# An antibody Fv against a bacterial NIPSNAP domain-containing protein

The target is a bacterial NIPSNAP domain-containing protein, possibly a single domain of it.

Target sequence: MNHYLIELYTPNAAWKGLAIEERKKYLNEVGTAMSGLYEAGVKALTLSPLSPDVDQTSEHQFLAVWSFPDQDTCDALLAGIKASRWYNYFDHVNAAGKETGFLEHLDTLTTIK

Starting Fv, with each chain numbered sequentially: VH: QVQLVQSGAEVKKPGSSVKVSCKASGGTLTLSVISWVRQAPGQGLEWMGWIVPVFGLANYAQKFQGRVIITADESSNTAYMELNSLKSEDTAVYYCAKVKLFPDDEMPNSFVFALDIWGQGTMVTVSS VL: DIVLTQTPLSLPVSLGDQASISCRSSQSLLSDDGNNYLHWYLQKPGQSPKLLIYKVSNRASGVPDRFSGSGSGTDFTLKISRVEAEDLGVYFCSQQVGVLRFTFGAGTKLELK

The predicted pose of the binder on its target:
Amino acid sequence: MNHYLIELYTPNAAWKGLAIEERKKYLNEVGTAMSGLYEAGVKALTLSPLSPDVDQTSEHQFLAVWSFPDQDTCDALLAGIKASRWYNYFDHVNAAGKETGFLEHLDTLTTIK
Amino acid sequence: QVQLVQSGAEVKKPGSSVKVSCKASGGTLTLSVISWVRQAPGQGLEWMGWIVPVFGLANYAQKFQGRVIITADESSNTAYMELNSLKSEDTAVYYCAKVKLFPDDEMPNSFVFALDIWGQGTMVTVSS
Amino acid sequence: DIVLTQTPLSLPVSLGDQASISCRSSQSLLSDDGNNYLHWYLQKPGQSPKLLIYKVSNRASGVPDRFSGSGSGTDFTLKISRVEAEDLGVYFCSQQVGVLRFTFGAGTKLELK
Repeated sequence: MNHYLIELYTPNAAWKGLAIEERKKYLNEVGTAMSGLYEAGVKALTLSPLSPDVDQTSEHQFLAVWSFPDQDTCDALLAGIKASRWYNYFDHVNAAGKETGFLEHLDTLTTIK
Repeated sequence: QVQLVQSGAEVKKPGSSVKVSCKASGGTLTLSVISWVRQAPGQGLEWMGWIVPVFGLANYAQKFQGRVIITADESSNTAYMELNSLKSEDTAVYYCAKVKLFPDDEMPNSFVFALDIWGQGTMVTVSS
Repeated sequence: DIVLTQTPLSLPVSLGDQASISCRSSQSLLSDDGNNYLHWYLQKPGQSPKLLIYKVSNRASGVPDRFSGSGSGTDFTLKISRVEAEDLGVYFCSQQVGVLRFTFGAGTKLELK
């Protein structure tokens, strides 16, 4: 059963203050590290700019959606993002959850106190 | 530029274990992927496994599953490969190598990885 | 299991010769994305292997243009237009399997006649 992480993020002043070559080097290192998670079954479902003109949207600039085969790989990505100092350069709002069935989800919403 | 310096040669008896170190300088191992490859005398190259320290993830070739443990110590900027239950056929030079992601301007979603920077190798001799 | 077969195993040359080394795979290396994930390494005498060519035909940094790679599917070739003394050593083809797994051919020794 899949787990999901959604990231909404925006480059901050620290990122914008880096020279282009420094940005390239850091992103190459991040992309290289991500290869281990891809081999472990993590998938980037999308990495994209936010679409404009969406109701109830965020002011963030980018969207990442990830799927994970288990909680351990999701935890590894979350811990790794922190350890990589990614949050020094990007401001985030994150959401995570485990896949459930459609009817199960509706029942959950129905019985919420 | 990152450089990888490995521990010195070792002579081991069958049934024992060896732990080879691979220390990085000129960069941190945290976001690196470190792969281990061995070469028996007069033979070709054999991939053993990898580690990604930032995620705490390691993976091993099926041949070595259960006998090899690959770890990293971020405080010392060093990766390790431990091979247990040594046999004479484990006599080889053991290399660590850093994986690099290569861009593809024509296919930007392609993931091209290769072993870019190699350590100098560590000779492990297993003899009675 | 995909096996990489290199021919010849030994290639005696004179300096200035053109050299050609073959790598044949037991199954097609052509991925769904149209790429062949095949690399070449050179191991000079007494040295560690060094990346020479990645993804069939791309020279690694600092590799002279006398080296060229070609091929697709099951048949791949490394050519040296004019052999120099520094080119002597063992050439390995290598397949990138999945994301981070690698296999290697048995090697071709380029040596002086």

Every structure and effect on binding described here is a computed prediction, presumably a reasonable guess, and none has been measured.

## The heavy-chain loops and the target helices

In round 1, H:V54→M/H:L101→E is predicted to destabilize the complex severely (H: and L: mark the heavy and light chains, and target residues have no prefix). H:V54, in CDR-H2, rests against G80 and A83. H:L101, in CDR-H3, covers G31 and T32 while its backbone hydrogen-bonds to N28 and T32. The variant cannot be placed reliably on the target. Methionine may be too long for its site, or glutamate too costly to strip of water. The starting Fv remains the working design, on which the next variant is built.

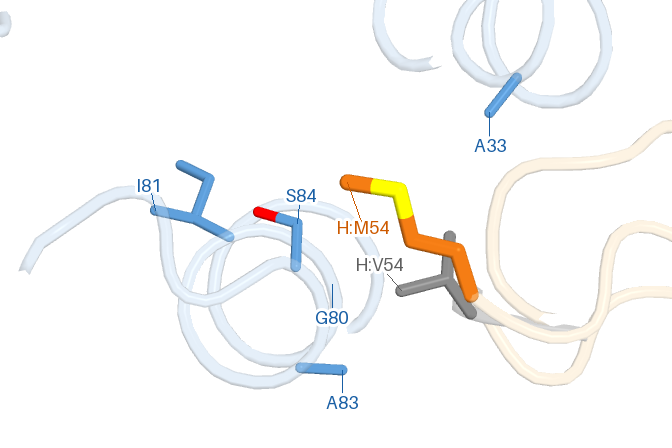
H:V54→M beside target A33, G80, I81, A83 and S84, with the old side chain gray, the new one orange and the target residues blue. Dashes in these pictures mark polar contacts in a single prediction; the text follows the consensus of the predictions, so the two can differ.

Round 2 tries H:L31→E/H:V52→I, and the prediction is again a large destabilization. H:L31, in CDR-H1, lies among Y26, E29, A33 and S84, and H:V52, in CDR-H2, also meets A33. No dependable binding mode emerges for the variant. Repulsion between the new glutamate and E29 is a plausible cause, although the larger isoleucine could also crowd A33.

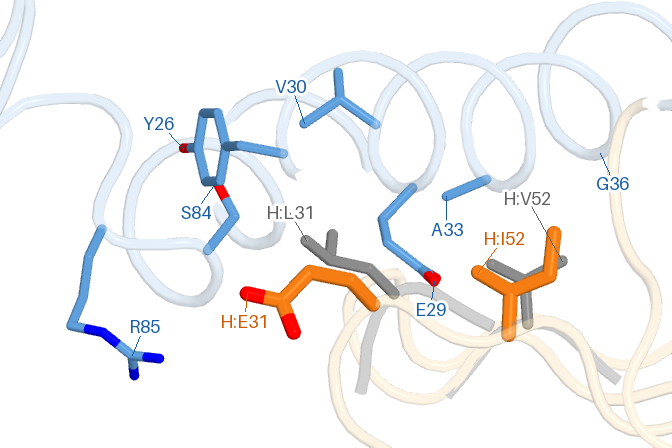
H:L31→E/H:V52→I with target residues including Y26, E29, A33 and S84.

## CDR-L3 and target E39

L:G98→R, the single replacement of round 3, is predicted to stabilize the complex. The glycine in CDR-L3 only grazes E39, whereas arginine forms a salt bridge with it. Packing shifts elsewhere: H:F113 gains T32, while H:L31 loses A33, H:L101 loses T32 and L:V99 loosens from S35. Pairing a long, positive side chain with the acid probably outweighs these losses. This variant becomes the working design.

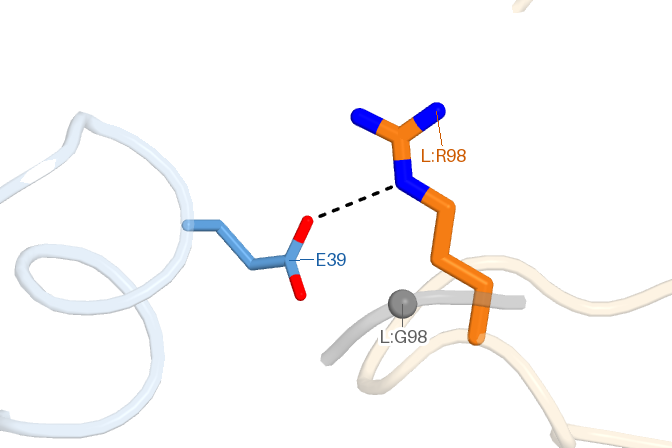
L:G98→R beside target E39.

## CDR-H1 and CDR-H3 around target Y26 and N28

Round 4 introduces H:L31→V/H:L101→T, which is predicted to destabilize the complex greatly. Valine keeps E29 and S84 but exchanges Y26 for V30. Threonine retains the backbone hydrogen bond to N28 and adds a hydrogen bond to T32. That extra bond does not rescue the pair, perhaps because short, β-branched side chains fill these sites less well than leucine.

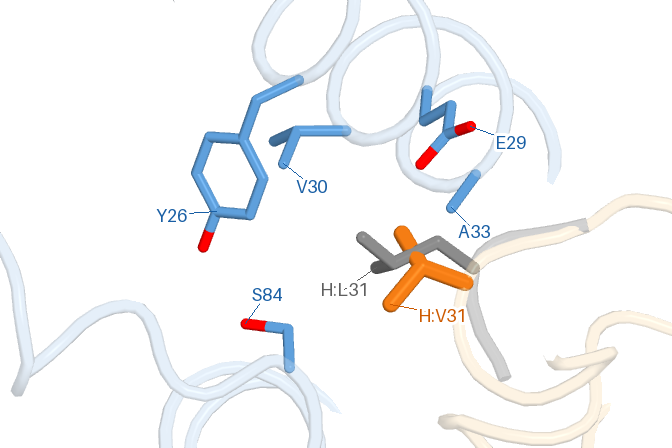
H:L31→V among target Y26, E29, V30, A33 and S84.

With H:T30→I/H:P103→Y in round 5, predicted stability is essentially unchanged. Either side chain at H:30 merely brushes A83, and the tyrosine in CDR-H3 gives up proline's marginal contact with N28. Added bulk seems to find nothing to cover at these edges, and neither replacement is kept.

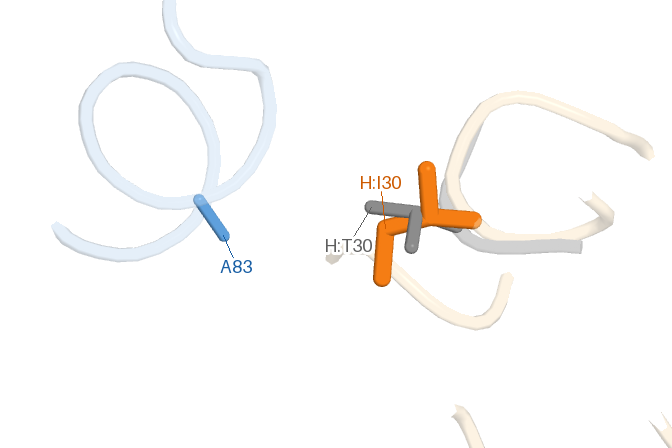
H:T30→I near target A83.

Round 6, H:L31→I/H:M107→E, is predicted to destabilize the complex. Isoleucine holds E29 and S84 but loses Y26, while H:107 makes no lasting contact in either form. Since leucine and isoleucine are isomers, shape may matter here as well as size, though an indirect effect of the new charge in CDR-H3 cannot be excluded.

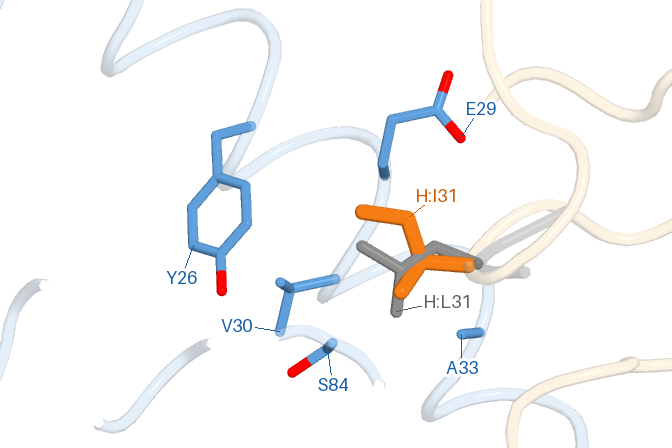
H:L31→I with target Y26, E29, V30, A33 and S84.

Round 7 combines H:L31→M/H:V54→I/H:D104→I/L:R98→Y, and the complex is predicted to be less stable. Methionine trades Y26 for V30, H:I54 adds S84 to its contacts, and H:I104 loses the aspartate's faint contact with N28. Tyrosine at L:98 abandons E39, which pairs with L:R101 instead, and H:F113 leaves T32. Losing Y26 and the original salt bridge may both contribute, but the four replacements cannot be separated.

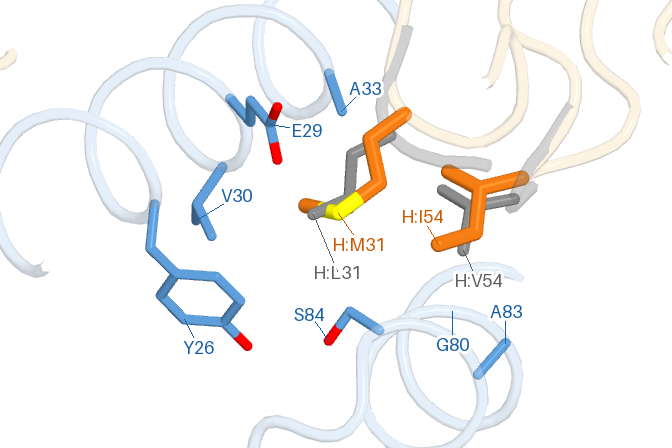
H:L31→M/H:V54→I with target residues including Y26, V30, G80, A83 and S84.

## CDR-H2 between the helices

For H:V54→L/H:L57→P, round 8 predicts a large destabilization. In the working design H:V54 sits on G80 and A83, and H:L57 spans G36, L37 and A40. The variant yields no trustworthy placement. Proline removes leucine's reach and restricts the backbone, so it may distort CDR-H2, while a larger residue at H:54 may hinder close approach to the helix.

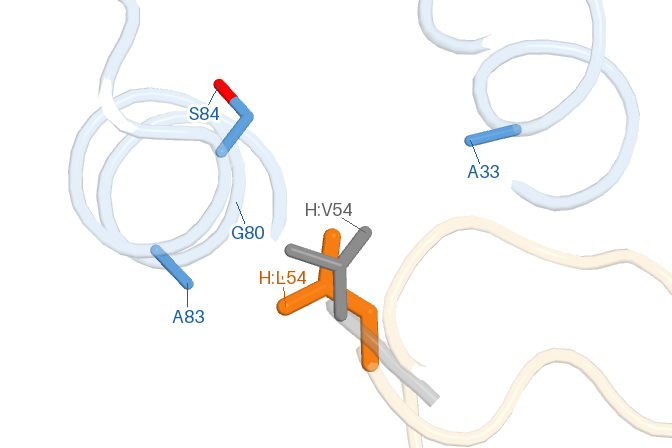
H:V54→L beside target A33, G80, A83 and S84.

In round 9, H:L31→V/H:F55→W is predicted to destabilize the complex. H:F55 bridges two helical stretches, touching A33, M34 and L37 on one and A76, L77 and G80 on the other. Tryptophan keeps these partners and donates a hydrogen bond to the backbone of A33. However, H:V54 loses A83, and H:V31 retains only S84. The larger ring may displace its neighbours, or the valine may account for the loss.

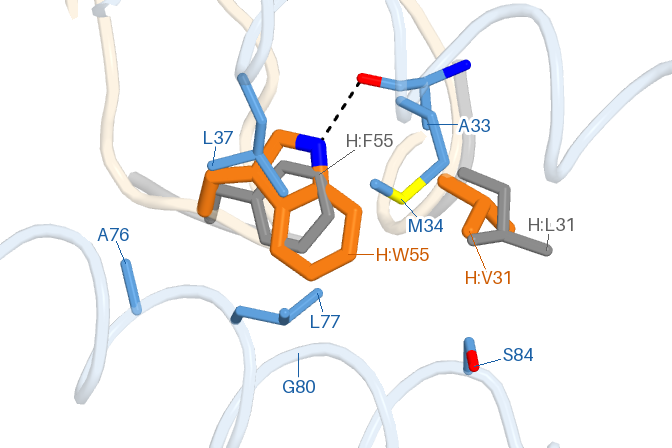
H:F55→W/H:L31→V with target A33, M34, L37, A76, L77, G80 and S84.

## The rim of the interface

Round 10 makes H:M107→T/L:L100→F, with no appreciable change in predicted stability. H:107 still has no stable partner on the target. Phenylalanine extends the contact of L:100 from S35 to T32 and G36, while H:L31 picks up V30 and L:V99 settles against S35. The wider contact brings no evident benefit, and the working design stays as it is.

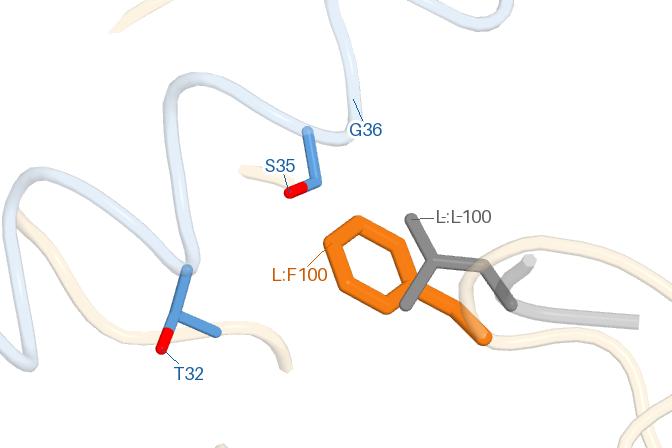
L:L100→F beside target T32, S35 and G36.

H:F111→M, alone in round 11, is predicted to leave the complex about as stable as before. The CDR-H3 phenylalanine leans on Y38, and methionine finds no persistent contact in its place. The aromatic contact therefore appears dispensable, but the replacement is not adopted here.

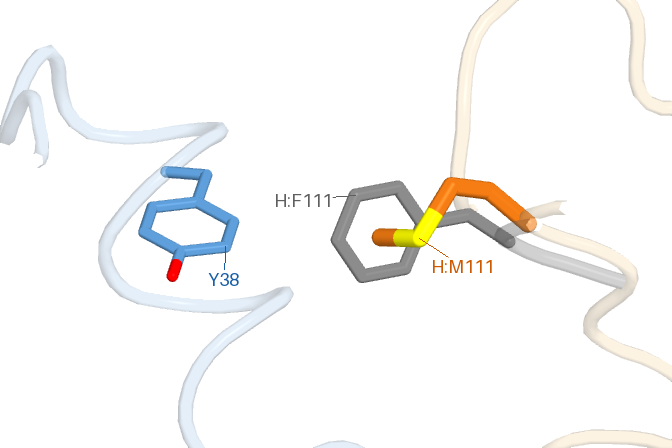
H:F111→M near target Y38.

Round 12 tests H:T28→S, and its predicted effect is neutral. Neither residue at this CDR-H1 position engages the target consistently, so removing a methyl group presumably matters little. Threonine stays.

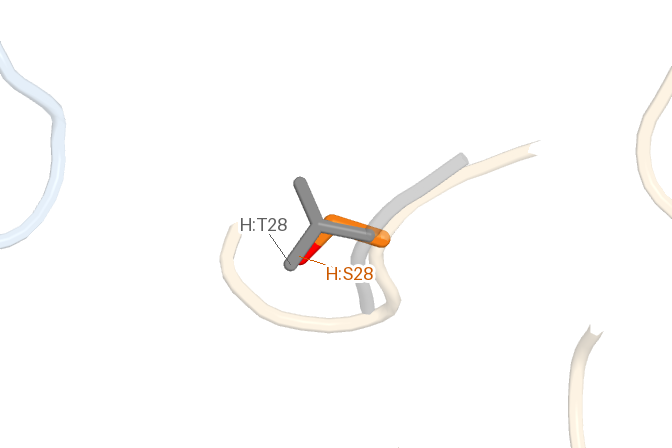
H:T28→S, with no target residue close enough to be drawn.

In round 13, H:N109→D/L:V99→P is predicted to stabilize the complex. H:109 has no regular target contact before or after. L:V99 skims S35 and E39, and proline skims only E39, so the contacts do not explain the gain. Proline might stiffen CDR-L3 beside the salt bridge of L:R98, or aspartate might influence the shape of CDR-H3. Both enter the working design.

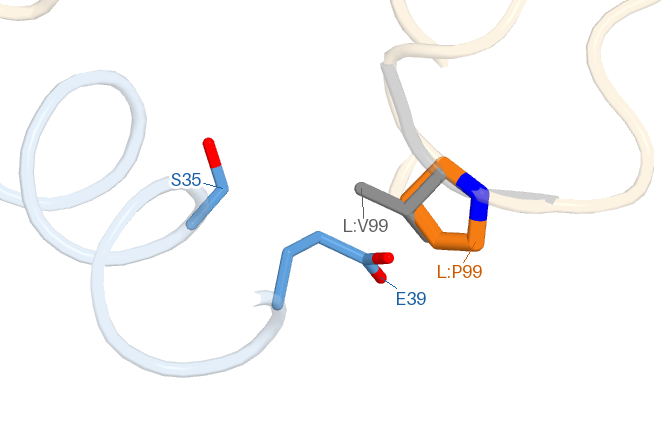
L:V99→P with target S35 and E39.

## CDR-H2 and CDR-H3 along the helix bearing M34 and S35

Round 14 brings H:L31→V/H:F55→S, and a severe destabilization is predicted. Both the leucine against Y26, E29 and S84 and the ring between the helices are gone, and the variant has no convincing bound arrangement. Small, polar serine is unlikely to substitute for the ring's nonpolar surface, although valine at H:31 also appears in other destabilized variants.

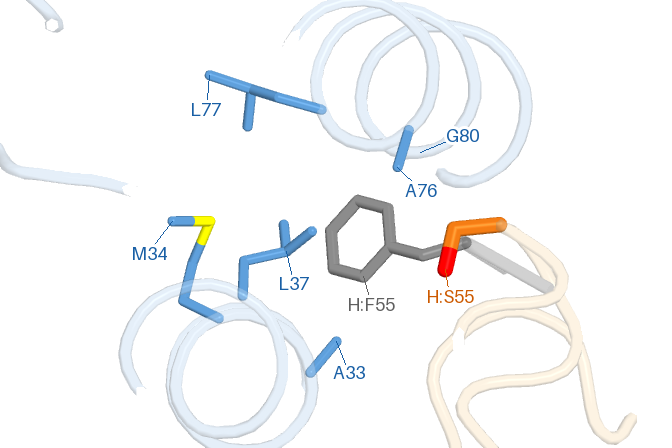
H:F55→S among target A33, M34, L37, A76, L77 and G80.

The pair in round 15, H:F55→Y/H:F111→L, is predicted to destabilize the complex. Tyrosine touches the same residues as phenylalanine, leucine loses what is now a faint contact with Y38, and H:W50 and L:R98 gain packing against E39. Because H:111 tolerates methionine, suspicion falls on the tyrosine hydroxyl, which may be poorly accommodated in a nonpolar site.

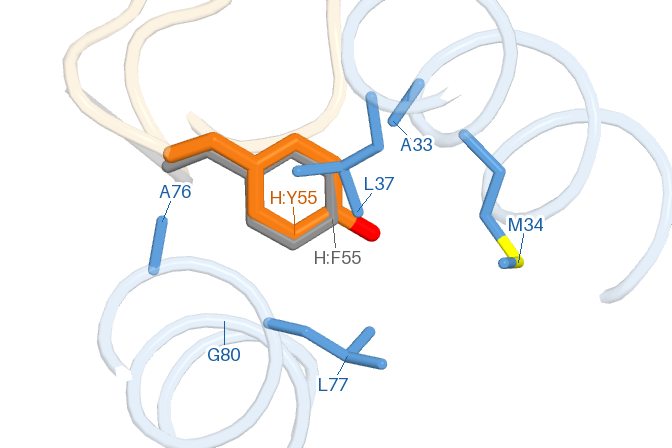
H:F55→Y among target A33, M34, L37, A76, L77 and G80.

Round 16 joins H:S32→A/H:K100→Q/H:F111→M/H:F113→L, a set predicted to stabilize the complex. Glutamine hydrogen-bonds to N28, which lysine scarcely reaches. H:M111 lies against S35 instead of brushing Y38, and H:L113 keeps S35 but releases T32. H:L101 now covers G31 and T32, and L:R98 adds packing to its salt bridge with E39. H:32 has no sustained contact either way. The new hydrogen bond and a closer seating of CDR-H3 may explain the gain, but no single replacement can be credited. All four are kept.

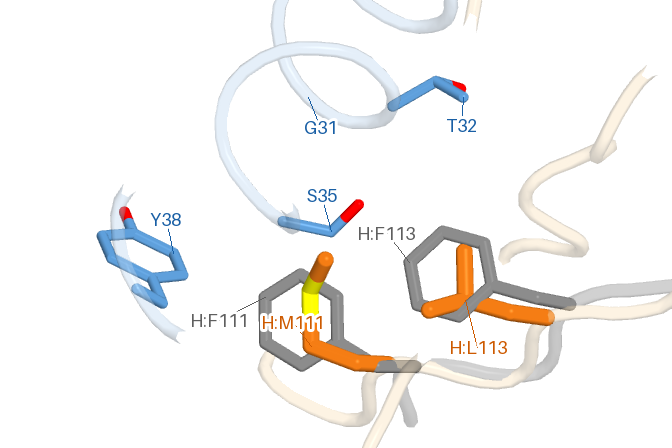
H:F111→M/H:F113→L with target G31, T32, S35 and Y38.

## The interface as a whole

The working design after round 16 is the best overall, and its complex is predicted to be far more stable than the starting one. It carries H:S32→A/H:K100→Q/H:N109→D/H:F111→M/H:F113→L/L:G98→R/L:V99→P.

Final sequence: VH: QVQLVQSGAEVKKPGSSVKVSCKASGGTLTLAVISWVRQAPGQGLEWMGWIVPVFGLANYAQKFQGRVIITADESSNTAYMELNSLKSEDTAVYYCAKVQLFPDDEMPDSMVLALDIWGQGTMVTVSS VL: DIVLTQTPLSLPVSLGDQASISCRSSQSLLSDDGNNYLHWYLQKPGQSPKLLIYKVSNRASGVPDRFSGSGSGTDFTLKISRVEAEDLGVYFCSQQVRPLRFTFGAGTKLELK

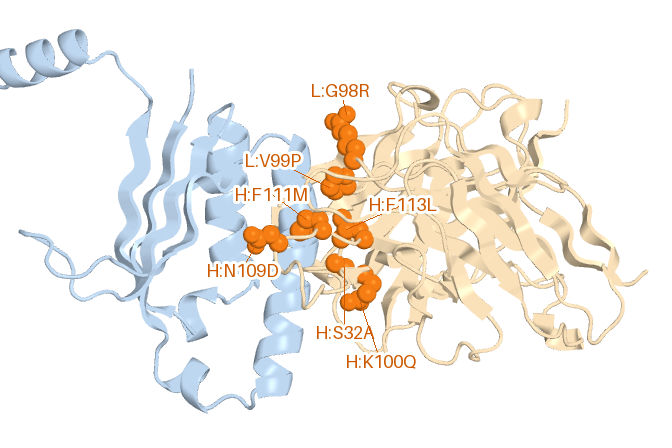
The whole final complex, with the target pale blue, the binder pale orange and the side chains that differ from the start shown as orange spheres.

The predictions favor a closely fitted nonpolar core against this target's helices: phenylalanine at H:55 between them, leucine at H:31 reaching Y26, compact valines at H:52 and H:54, and leucines at H:57 and H:101. Every variant altering these positions is predicted to be less stable, although each carries several replacements, so the individual preferences are inferred.

Around that core, they favor specific partners for polar side chains. Arginine at L:98 opposite E39 has the clearest support. Glutamine at H:100 facing N28, methionine at H:111 and leucine at H:113 against S35, and proline at L:99 are supported as parts of combinations.

They argue against placing acids at H:31 or H:101, resizing the H:55 ring or giving it a hydroxyl, and putting proline at H:57. Extra bulk at the rim offers little, and an added hydrogen bond is not expected to make up for a disturbed core.